Student: The target is phosphopantetheine adenylyltransferase from Clostridia, an enzyme of coenzyme A biosynthesis.

Its sequence: MKGRIMQQNESSVRFGLAVFSGTFDPFTVGHLDLVERAQRFCSELRIVVFDNSSKTPIMPKGDRVTLIGRAVDHLDNVTVDVGEGLLADYCIRHGVDVIIRGVRNGYQFEEETVMAELNKRLSCGVETIFFPAAELRHVSSTLVREIARYGGDLSDLVPPEIKEDIEKVYGSQ

The starting minibinder, 80 residues long: GLSEFLLRIIRIILYYVFKFGEEDDEDDLEIMFVSNTGSLLLIVVESEDDDVIEFRLIENGVERLYEFDLETGEITEIED

Computed backbone of the complex, before any changes:
């Protein structure tokens, strides 16, 4: 006599709209891994591309959105969008249920918790969930850009569907 | 007590782990860090069967044992 999983309202067994925000200059296998783990817990996971206020990204937002879309095309409930201004305002306007972030180490976690508290206050209560980096904690956009600059092999650092495009944009001339 | 948001996170994660977890031993842990009060939270699945998941919640080094009833959705603290 096997037990059955209790049937529940879908909103009680998964998040609604979740947002994974970042610059993604470029999108990496570390980001993809997080997306693949997180999308299981929500009806829709939306990757939202923002500019870094401290630096000008190498790749325009539109191109980053296009490449991310190809990298996550195999996931039915994952979408990609452009964000402008504050993430918190995006969350209010779009009815975001939860913010998803990745954390590679304790130093980043401390900084991320400050931002999560600010976003919660500014969004009237939208919380942030952190996914720890696992085997891919050493893969970052900065590392990818550095390796690409010197013509290094990006296999296993970026999704294969977008590897050549990343090599063209970030490769040294 | 556990906040409403934390209870919701726990239910969603554990329900998914049970529903889509395989008999594979590598499926016994999902590590989540939650920015509730800036505290680090770790969820460790201790055991599971058809109707119940036992899990440990670790917050700021303090461990508490809980039981998630998959039929009712109730989360109850279990004594040591």
């Amino acid at each position: 006599m096997k037990g059955r999983i209790m049937q529940q309202n879908e909103s009680s067994v998964r998040f609604g709209l979740a947002v994974f925000s970042g610059t993604f200059d470029p999108f990496t296998v570390g980001h993809l891994d997080l997306v693949e783990r997180a999308q299981r817990f929500c009806s829709e996971l939306r990757i939202v591309v923002f500019d870094n206020s401290s630096k000008t990204p190498i790749m325009p937002k539109g191109d980053r959105v296009t490449l991310i879309g190809r990298a996550v095309d195999h996931l039915d409930n994952v979408t990609v969008d452009v964000g402008e201004g504050l993430l918190a305002d995006y969350c209010i306007r779009h009815g975001v249920d939860v913010i998803i972030r990745g954390v590679r180490n304790g130093y980043q976690f401390e900084e991320e918790t400050v931002m999560a508290e600010l976003n919660k206050r500014l969004s009237c209560g939208v919380e942030t969930i952190f996914f720890p980096a696992a085997e891919l904690r050493h893969v970052s956009s900065t590392l990818v850009r550095e390796i690409a600059r010197y013509g290094g092999d990006l296999s296993d650092l970026v999704p294969p569907e977008i590897k050549e495009d990343i090599e063209k944009v970030y490769g040294s001339q | 007590g556990l906040s409403e948001f934390l209870l919701r996170i726990i239910r969603i994660i554990l329900y998914y782990v049970f529903k889509f977890g395989e008999e594979d031993d590598e499926d016994d842990l999902e590590i989540m860090f939650v920015s509730n009060t800036g505290s680090l939270l770790l969820i460790v699945v201790e055991s599971e069967d058809d109707d119940v998941i036992e899990f440990r919640l670790i917050e700021n080094g303090v461990e508490r044992l809980y039981e998630f009833d998959l039929e009712t959705g109730e989360i109850t603290e279990i004594e040591d």

What is the site like?

Tutor: It spans helices, loops and a strand running through target Phe130, mixing hydrophobic and charged side chains. Every structure and binding effect here comes from computer prediction rather than measurement. The starting binder, our current lead, has no reliable pose.

Student: True or false: p.Tyr15Leu, p.Tyr16Ser, p.Ser35Ile and p.Leu70Asp together strengthen binding.

Tutor: False; predicted binding gets weaker. Two helix aromatics go, but neither design docks convincingly, so contacts can't explain it.

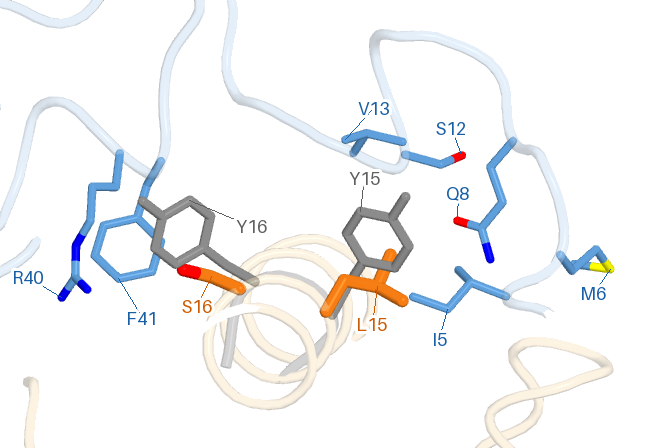
Swaps p.Tyr15Leu and p.Tyr16Ser near target Val13, Arg40 and Phe41, with old side chains gray, new ones orange and target residues blue. Dashes in these pictures mark polar contacts in a single prediction; the description keeps to bonds found in a majority of the models.

Student: Do p.Arg8Met, p.Ile9Asn, p.Phe33Gln and p.Leu70Phe impair binding?

Tutor: Yes, predicted binding is impaired. Again there is no trustworthy pose to interpret, and the start remains the current lead.

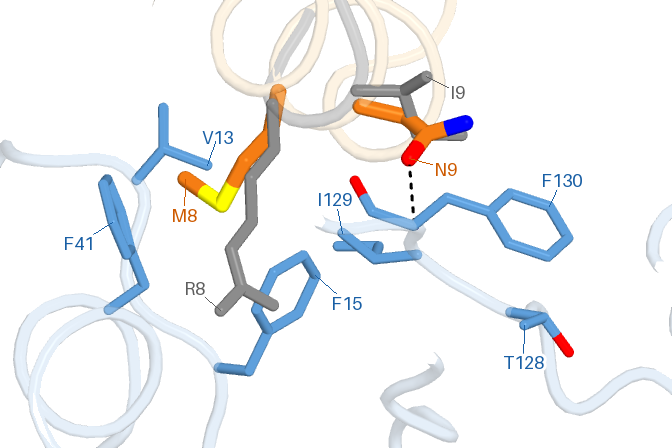
Swaps p.Arg8Met and p.Ile9Asn near target Phe15 and Ile129, with the old binder overlaid on the new pose.

Student: How's binding affected by p.Phe5Thr, p.Ile31Val and p.Met32Phe?

Tutor: Positively, in the prediction, making this mutant the current lead. A defined pose appears. On the binder's first strand, Phe32 lies against target Phe109, Phe130 and Pro132 and forms a backbone hydrogen bond with Phe130, while Val31 meets target Ile129 and Phe131. The helix's Thr5 touches target Glu127. An aromatic ring plausibly suits that hydrophobic patch, though the swaps share the credit.

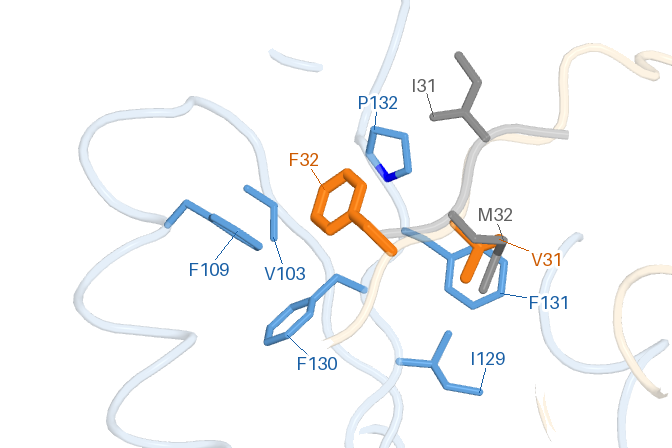
Swaps p.Met32Phe and p.Ile31Val beside target Phe109, Ile129, Phe130, Phe131 and Pro132.

Student: Following p.Ile12Phe, p.Glu26Ala and p.Phe32Asn, how does the binder compare with the current lead?

Tutor: It is predicted to bind far worse, with no dependable pose. The helix's Ile12 nestled against target Val13, Arg14 and Phe15, where a ring may be too bulky. Polar Asn32 also seems a poor replacement for phenylalanine.

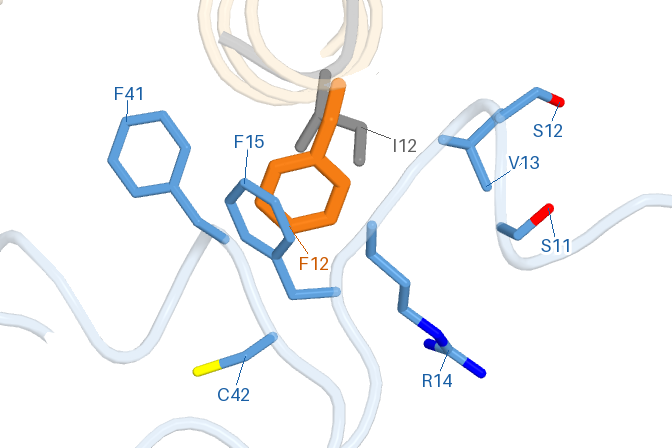
Swap p.Ile12Phe, overlaid on the earlier pose, near target Val13, Arg14 and Phe15.

Student: Rank p.Val31Arg, p.Phe32Ile and p.Val34Arg against the current lead: which binds more strongly?

Tutor: The current lead, by a wide predicted margin; the mutant's pose is uncertain. Binder Val31 and Val34 sat against target Phe131 and Thr113, respectively. Long, charged replacements probably fit badly, and the ring at 32 disappears too.

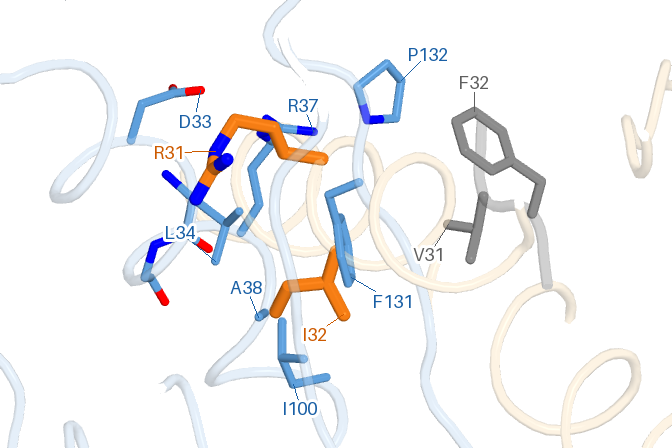
Swaps p.Phe32Ile and p.Val31Arg, overlaid on the earlier pose, near target Phe131 and Pro132.

Student: True or false: p.Ile13Ser, p.Tyr15Asp and p.Leu40Gln strengthen binding.

Tutor: False; predicted binding gets much weaker, and docking becomes unreliable. Binder Ile13, Tyr15 and Leu40 covered target Phe41, Val13 and Phe109, respectively. Making all three polar likely sacrifices hydrophobic packing.

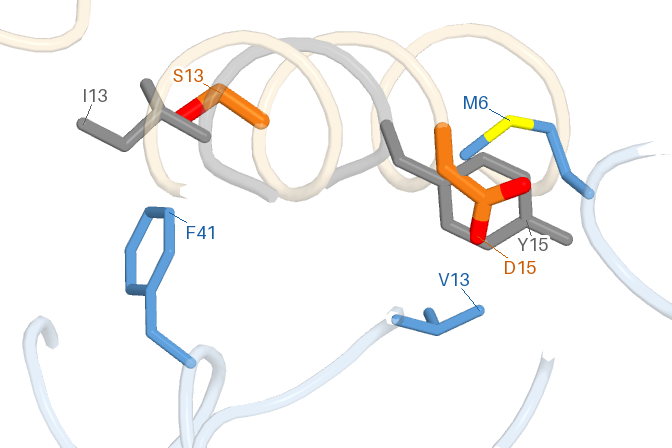
Swaps p.Tyr15Asp and p.Ile13Ser near target Met6, Val13 and Phe41.

Student: Do p.Phe20Ala, p.Phe33Met and p.Leu40Arg impair binding?

Tutor: No; predicted binding is left about intact, and we keep the current lead. Both binder phenylalanines only grazed the target. On the binder's second strand, Arg40 still rests on target Phe109, perhaps because its hydrocarbon stem can stand in for leucine.

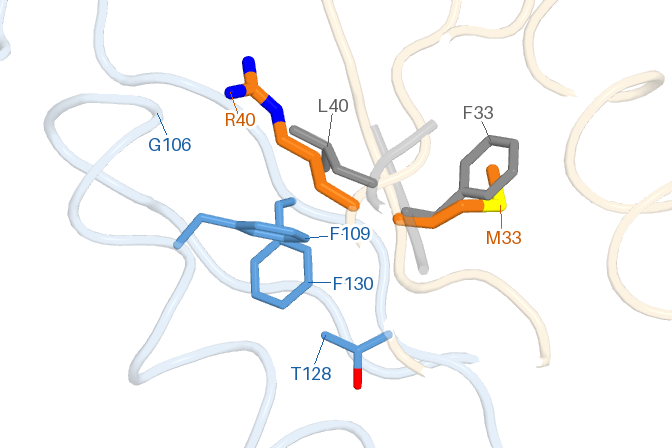
Swaps p.Phe33Met and p.Leu40Arg near target Phe109, Thr128 and Phe130.

Student: How's binding affected by p.Ile12Glu, p.Tyr16Phe, p.Glu26Gln and p.Phe32Met?

Tutor: Very negatively, as modelled, with no clear pose. Binder position 12 trades hydrophobic bulk for charge, 32 loses its ring, and 16 loses the hydroxyl that could supply its hydrogen bond to target Arg40. Any of these might be responsible.

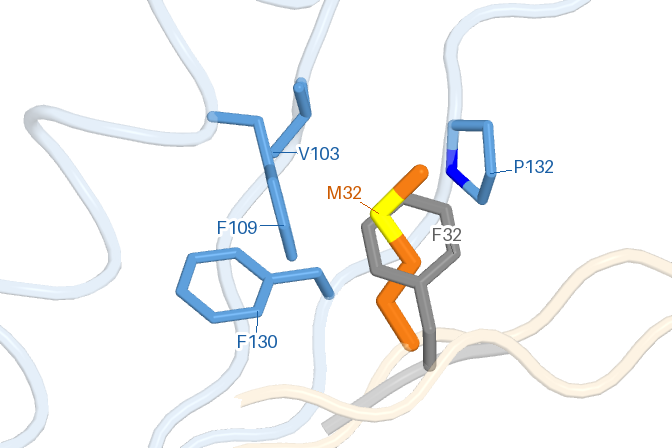
Swap p.Phe32Met near target Val103, Phe109, Phe130 and Pro132.

Student: Following p.Arg8Met, p.Glu26Asp, p.Leu29Val and p.Glu30His, how does the binder compare?

Tutor: It is expected to bind worse, and its placement is doubtful. The helix's Arg8 made a salt bridge with target Asp97 and a hydrogen bond to target Ser11's backbone; methionine's side chain offers neither. Shortening binder Leu29 may also cost contact with target Phe41 and Phe131.

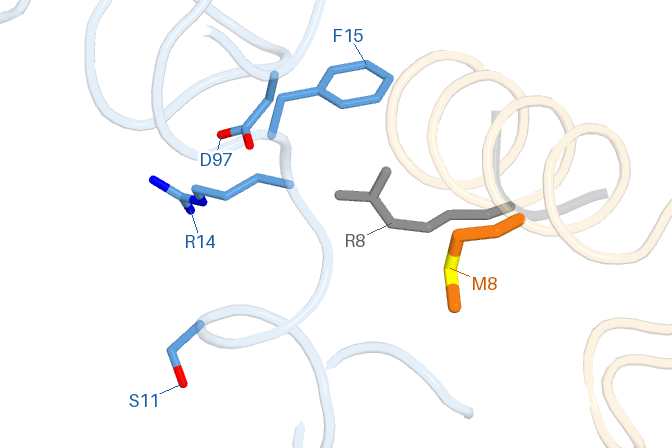
Swap p.Arg8Met near target Ser11 and Asp97.

Student: Rank p.Arg8Leu, p.Arg11Lys, p.Glu30Pro and p.Leu40Thr against the current lead.

Tutor: The current lead is predicted to bind far more strongly, and the mutant lacks a credible pose. The partner for target Asp97 is gone again, and proline may distort the binder's first strand.

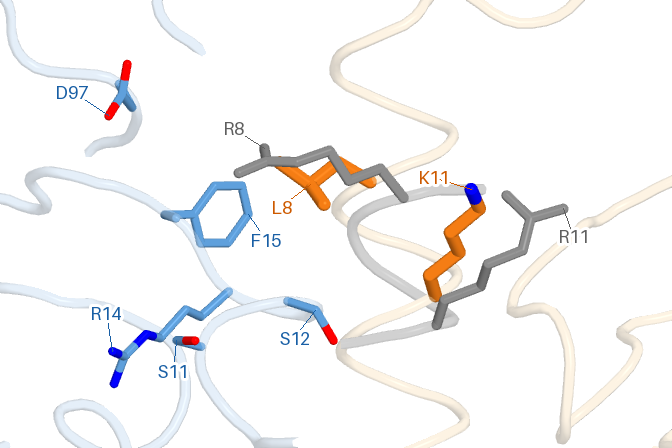
Swaps p.Arg8Leu and p.Arg11Lys near target Ser11, Ser12 and Asp97.

Student: True or false: p.Tyr16Arg, p.Val34Leu and p.Leu40Ile strengthen binding.

Tutor: True, predicted binding improves, giving a new current lead. The pose shifts. Binder Arg16 gives up tyrosine's hydrogen bond to target Arg40 for a salt bridge with target Glu10, despite nearing the target's positive Arg14. Binder Ile40 touches target Thr113 as well as Phe109, while binder Leu34 only brushes the target. The gain may reflect the overall reseating.

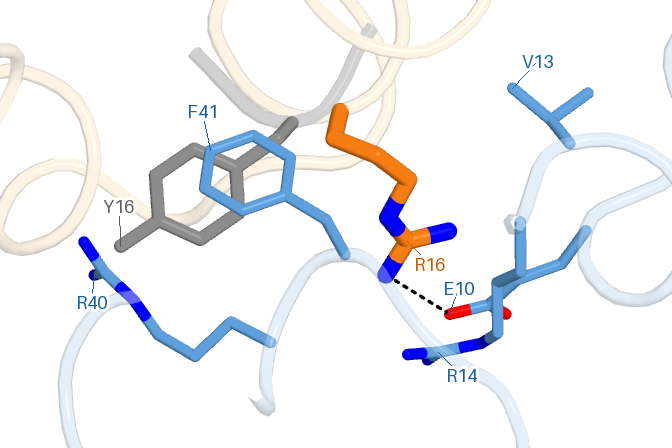
Swap p.Tyr16Arg near target Glu10, Arg14, Arg40 and Phe41.

Student: Do p.Leu6Glu, p.Arg16Gln, p.Phe32Tyr and p.Thr37Lys impair binding?

Tutor: No, they improve predicted binding, and this becomes the current lead. Binder Gln16 hydrogen-bonds to target Val13's backbone and, through its own backbone, to target Arg40, without putting like charges together. Binder Tyr32 restores the packing and backbone bond to target Phe130 that had faded in the shifted pose. Binder Glu6 and Lys37 make no lasting contact.

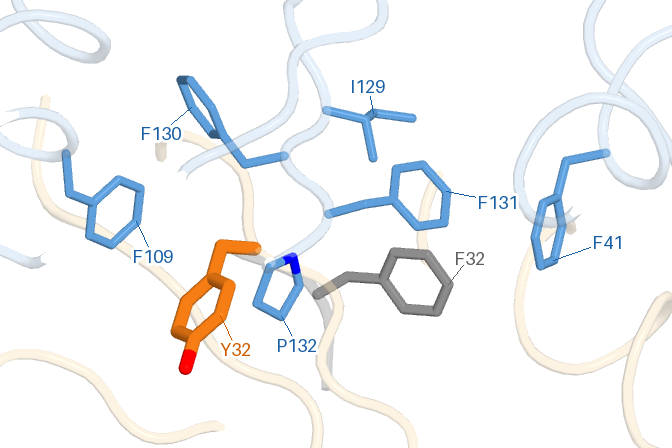
Swap p.Phe32Tyr near target Phe109, Phe130 and Pro132.

Student: How's binding affected by p.Gln16Arg, p.Tyr32Phe and p.Leu70Val?

Tutor: Very negatively, by prediction, leaving no settled pose. Losing binder Gln16's hydrogen bonds may matter. Yet Arg16 and Phe32 coexisted in an earlier lead, and binder Leu70 had no stable target contact, so the size of the drop is unexplained.

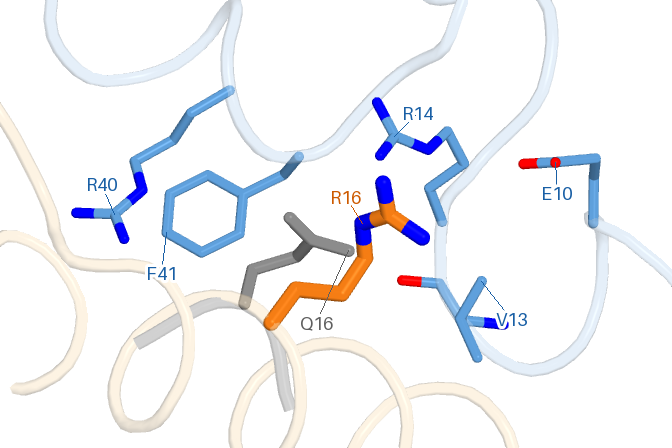
Swap p.Gln16Arg, overlaid on the earlier pose, near target Val13, Arg14 and Arg40.

Student: Following p.Gln16Ser and p.Ile40Val, how does the binder compare?

Tutor: It binds worse in the model. Binder Ser16 keeps contact with target Arg40 and Phe41 but loses the hydrogen bond to target Val13. Binder Val40 keeps target Phe109 but loses Thr113. Both side chains may simply be too short.

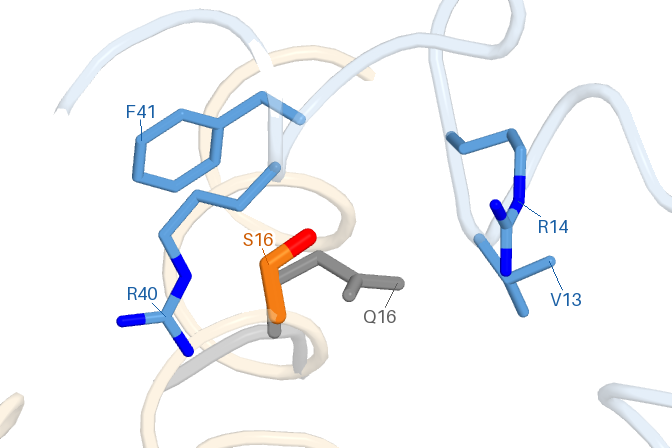
Swap p.Gln16Ser near target Val13, Arg40 and Phe41.

Student: Rank p.Glu22Leu, p.Ile53Ala and p.Leu70Val against the current lead.

Tutor: The mutant appears stronger in the prediction and takes over as current lead. These are all loop swaps: binder Leu22 skims target Arg40, Val70 skims target Gln8, and Ala53 stays clear. Target Arg40 gains a hydrogen bond to binder Gly21's backbone but loses its salt bridge with binder Asp25. These contacts don't clearly explain the gain.

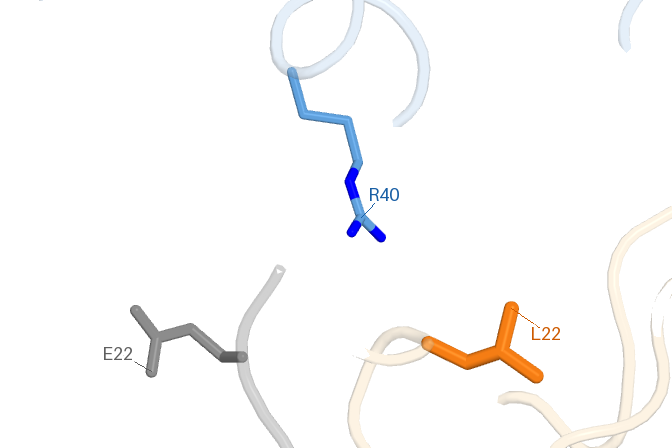
Swap p.Glu22Leu near target Arg40, with the old binder overlaid on the new pose.

Student: True or false: p.Tyr32Phe and p.Asn36Asp strengthen binding.

Tutor: True, predicted binding improves, and both carry into the current lead. Binder Phe32 keeps the main contacts and touches target Val103 instead of Gly106. In a binder loop, Asp36 forms a salt bridge with target Lys120 where asparagine had no regular partner, though the target's negative Glu127 is close. Since p.Tyr32Phe also featured in a much poorer mutant, its value may depend on context.

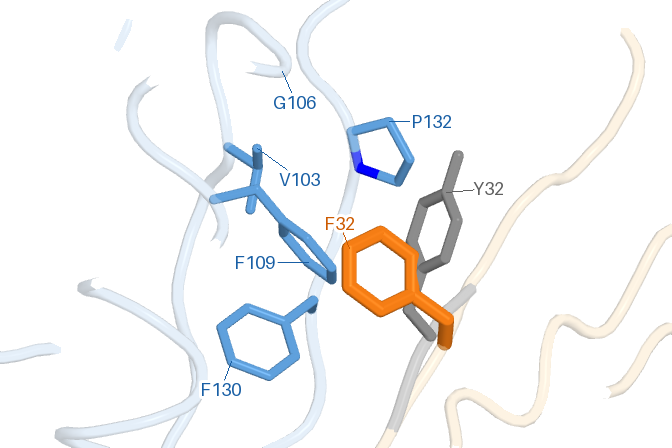
Swap p.Tyr32Phe near target Val103, Gly106, Phe109, Phe130 and Pro132.

Student: Do p.Gln16Arg, p.Leu29Phe and p.Glu71Lys impair binding?

Tutor: Yes, predicted binding is impaired. Binder Phe29 gains packing on target Phe41 and Phe131, but Lys71 loses the backbone hydrogen bond to target Gln8. Binder Arg16 loses the bond to target Val13 and sits near target Arg14, now without its earlier salt bridge, so repulsion may contribute.

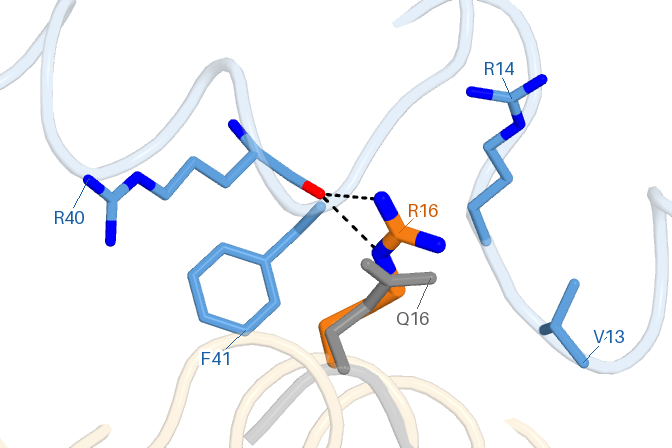
Swap p.Gln16Arg near target Val13, Arg14, Arg40 and Phe41.

Student: Which design comes out best?

Tutor: The lead that gained p.Tyr32Phe and p.Asn36Asp. It has a confidently modelled interface and is predicted to bind far better than the start.

Its sequence: GLSETELRIIRIILYQVFKFGLEDDEDDLEVFFLSDKGSILLIVVESEDDDVAEFRLIENGVERLYEFDVETGEITEIED

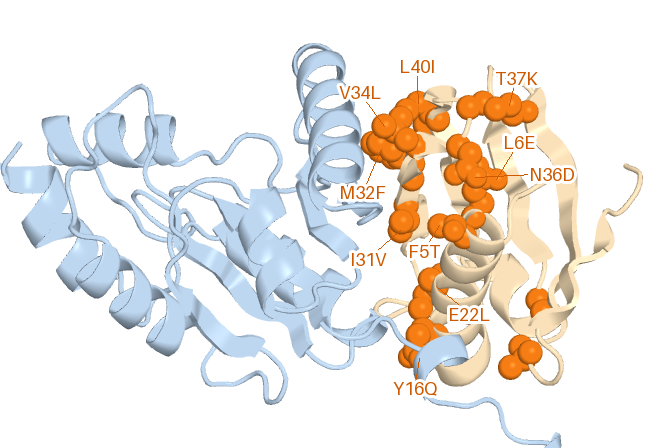
The whole final complex, with target pale blue, binder pale orange and side chains differing from the start as orange spheres.

Student: What does this target want from a binder?

Tutor: The predictions favor a strand that pairs with target Phe130's backbone, with an aromatic at binder position 32 against target Phe109, Phe130 and Pro132. Around it, they favor aliphatic side chains at binder 31, 34 and 40, although 40 tolerates arginine. On the helix, they favor hydrophobic Ile9, Ile12, Ile13, Tyr15 and Val17 over the patch containing target Val13, Phe15 and Phe41. The preferred polar partners are binder Arg8 for target Asp97, Gln16 for target Val13's backbone, and Asp36 for target Lys120.

They argue against losing the ring at binder 32 or the charge at 8, making the helix's hydrophobic face polar, placing arginines at 31 and 34, and leaving an unpaired positive charge beside target Arg14. Because swaps always come in groups, each preference remains an inference.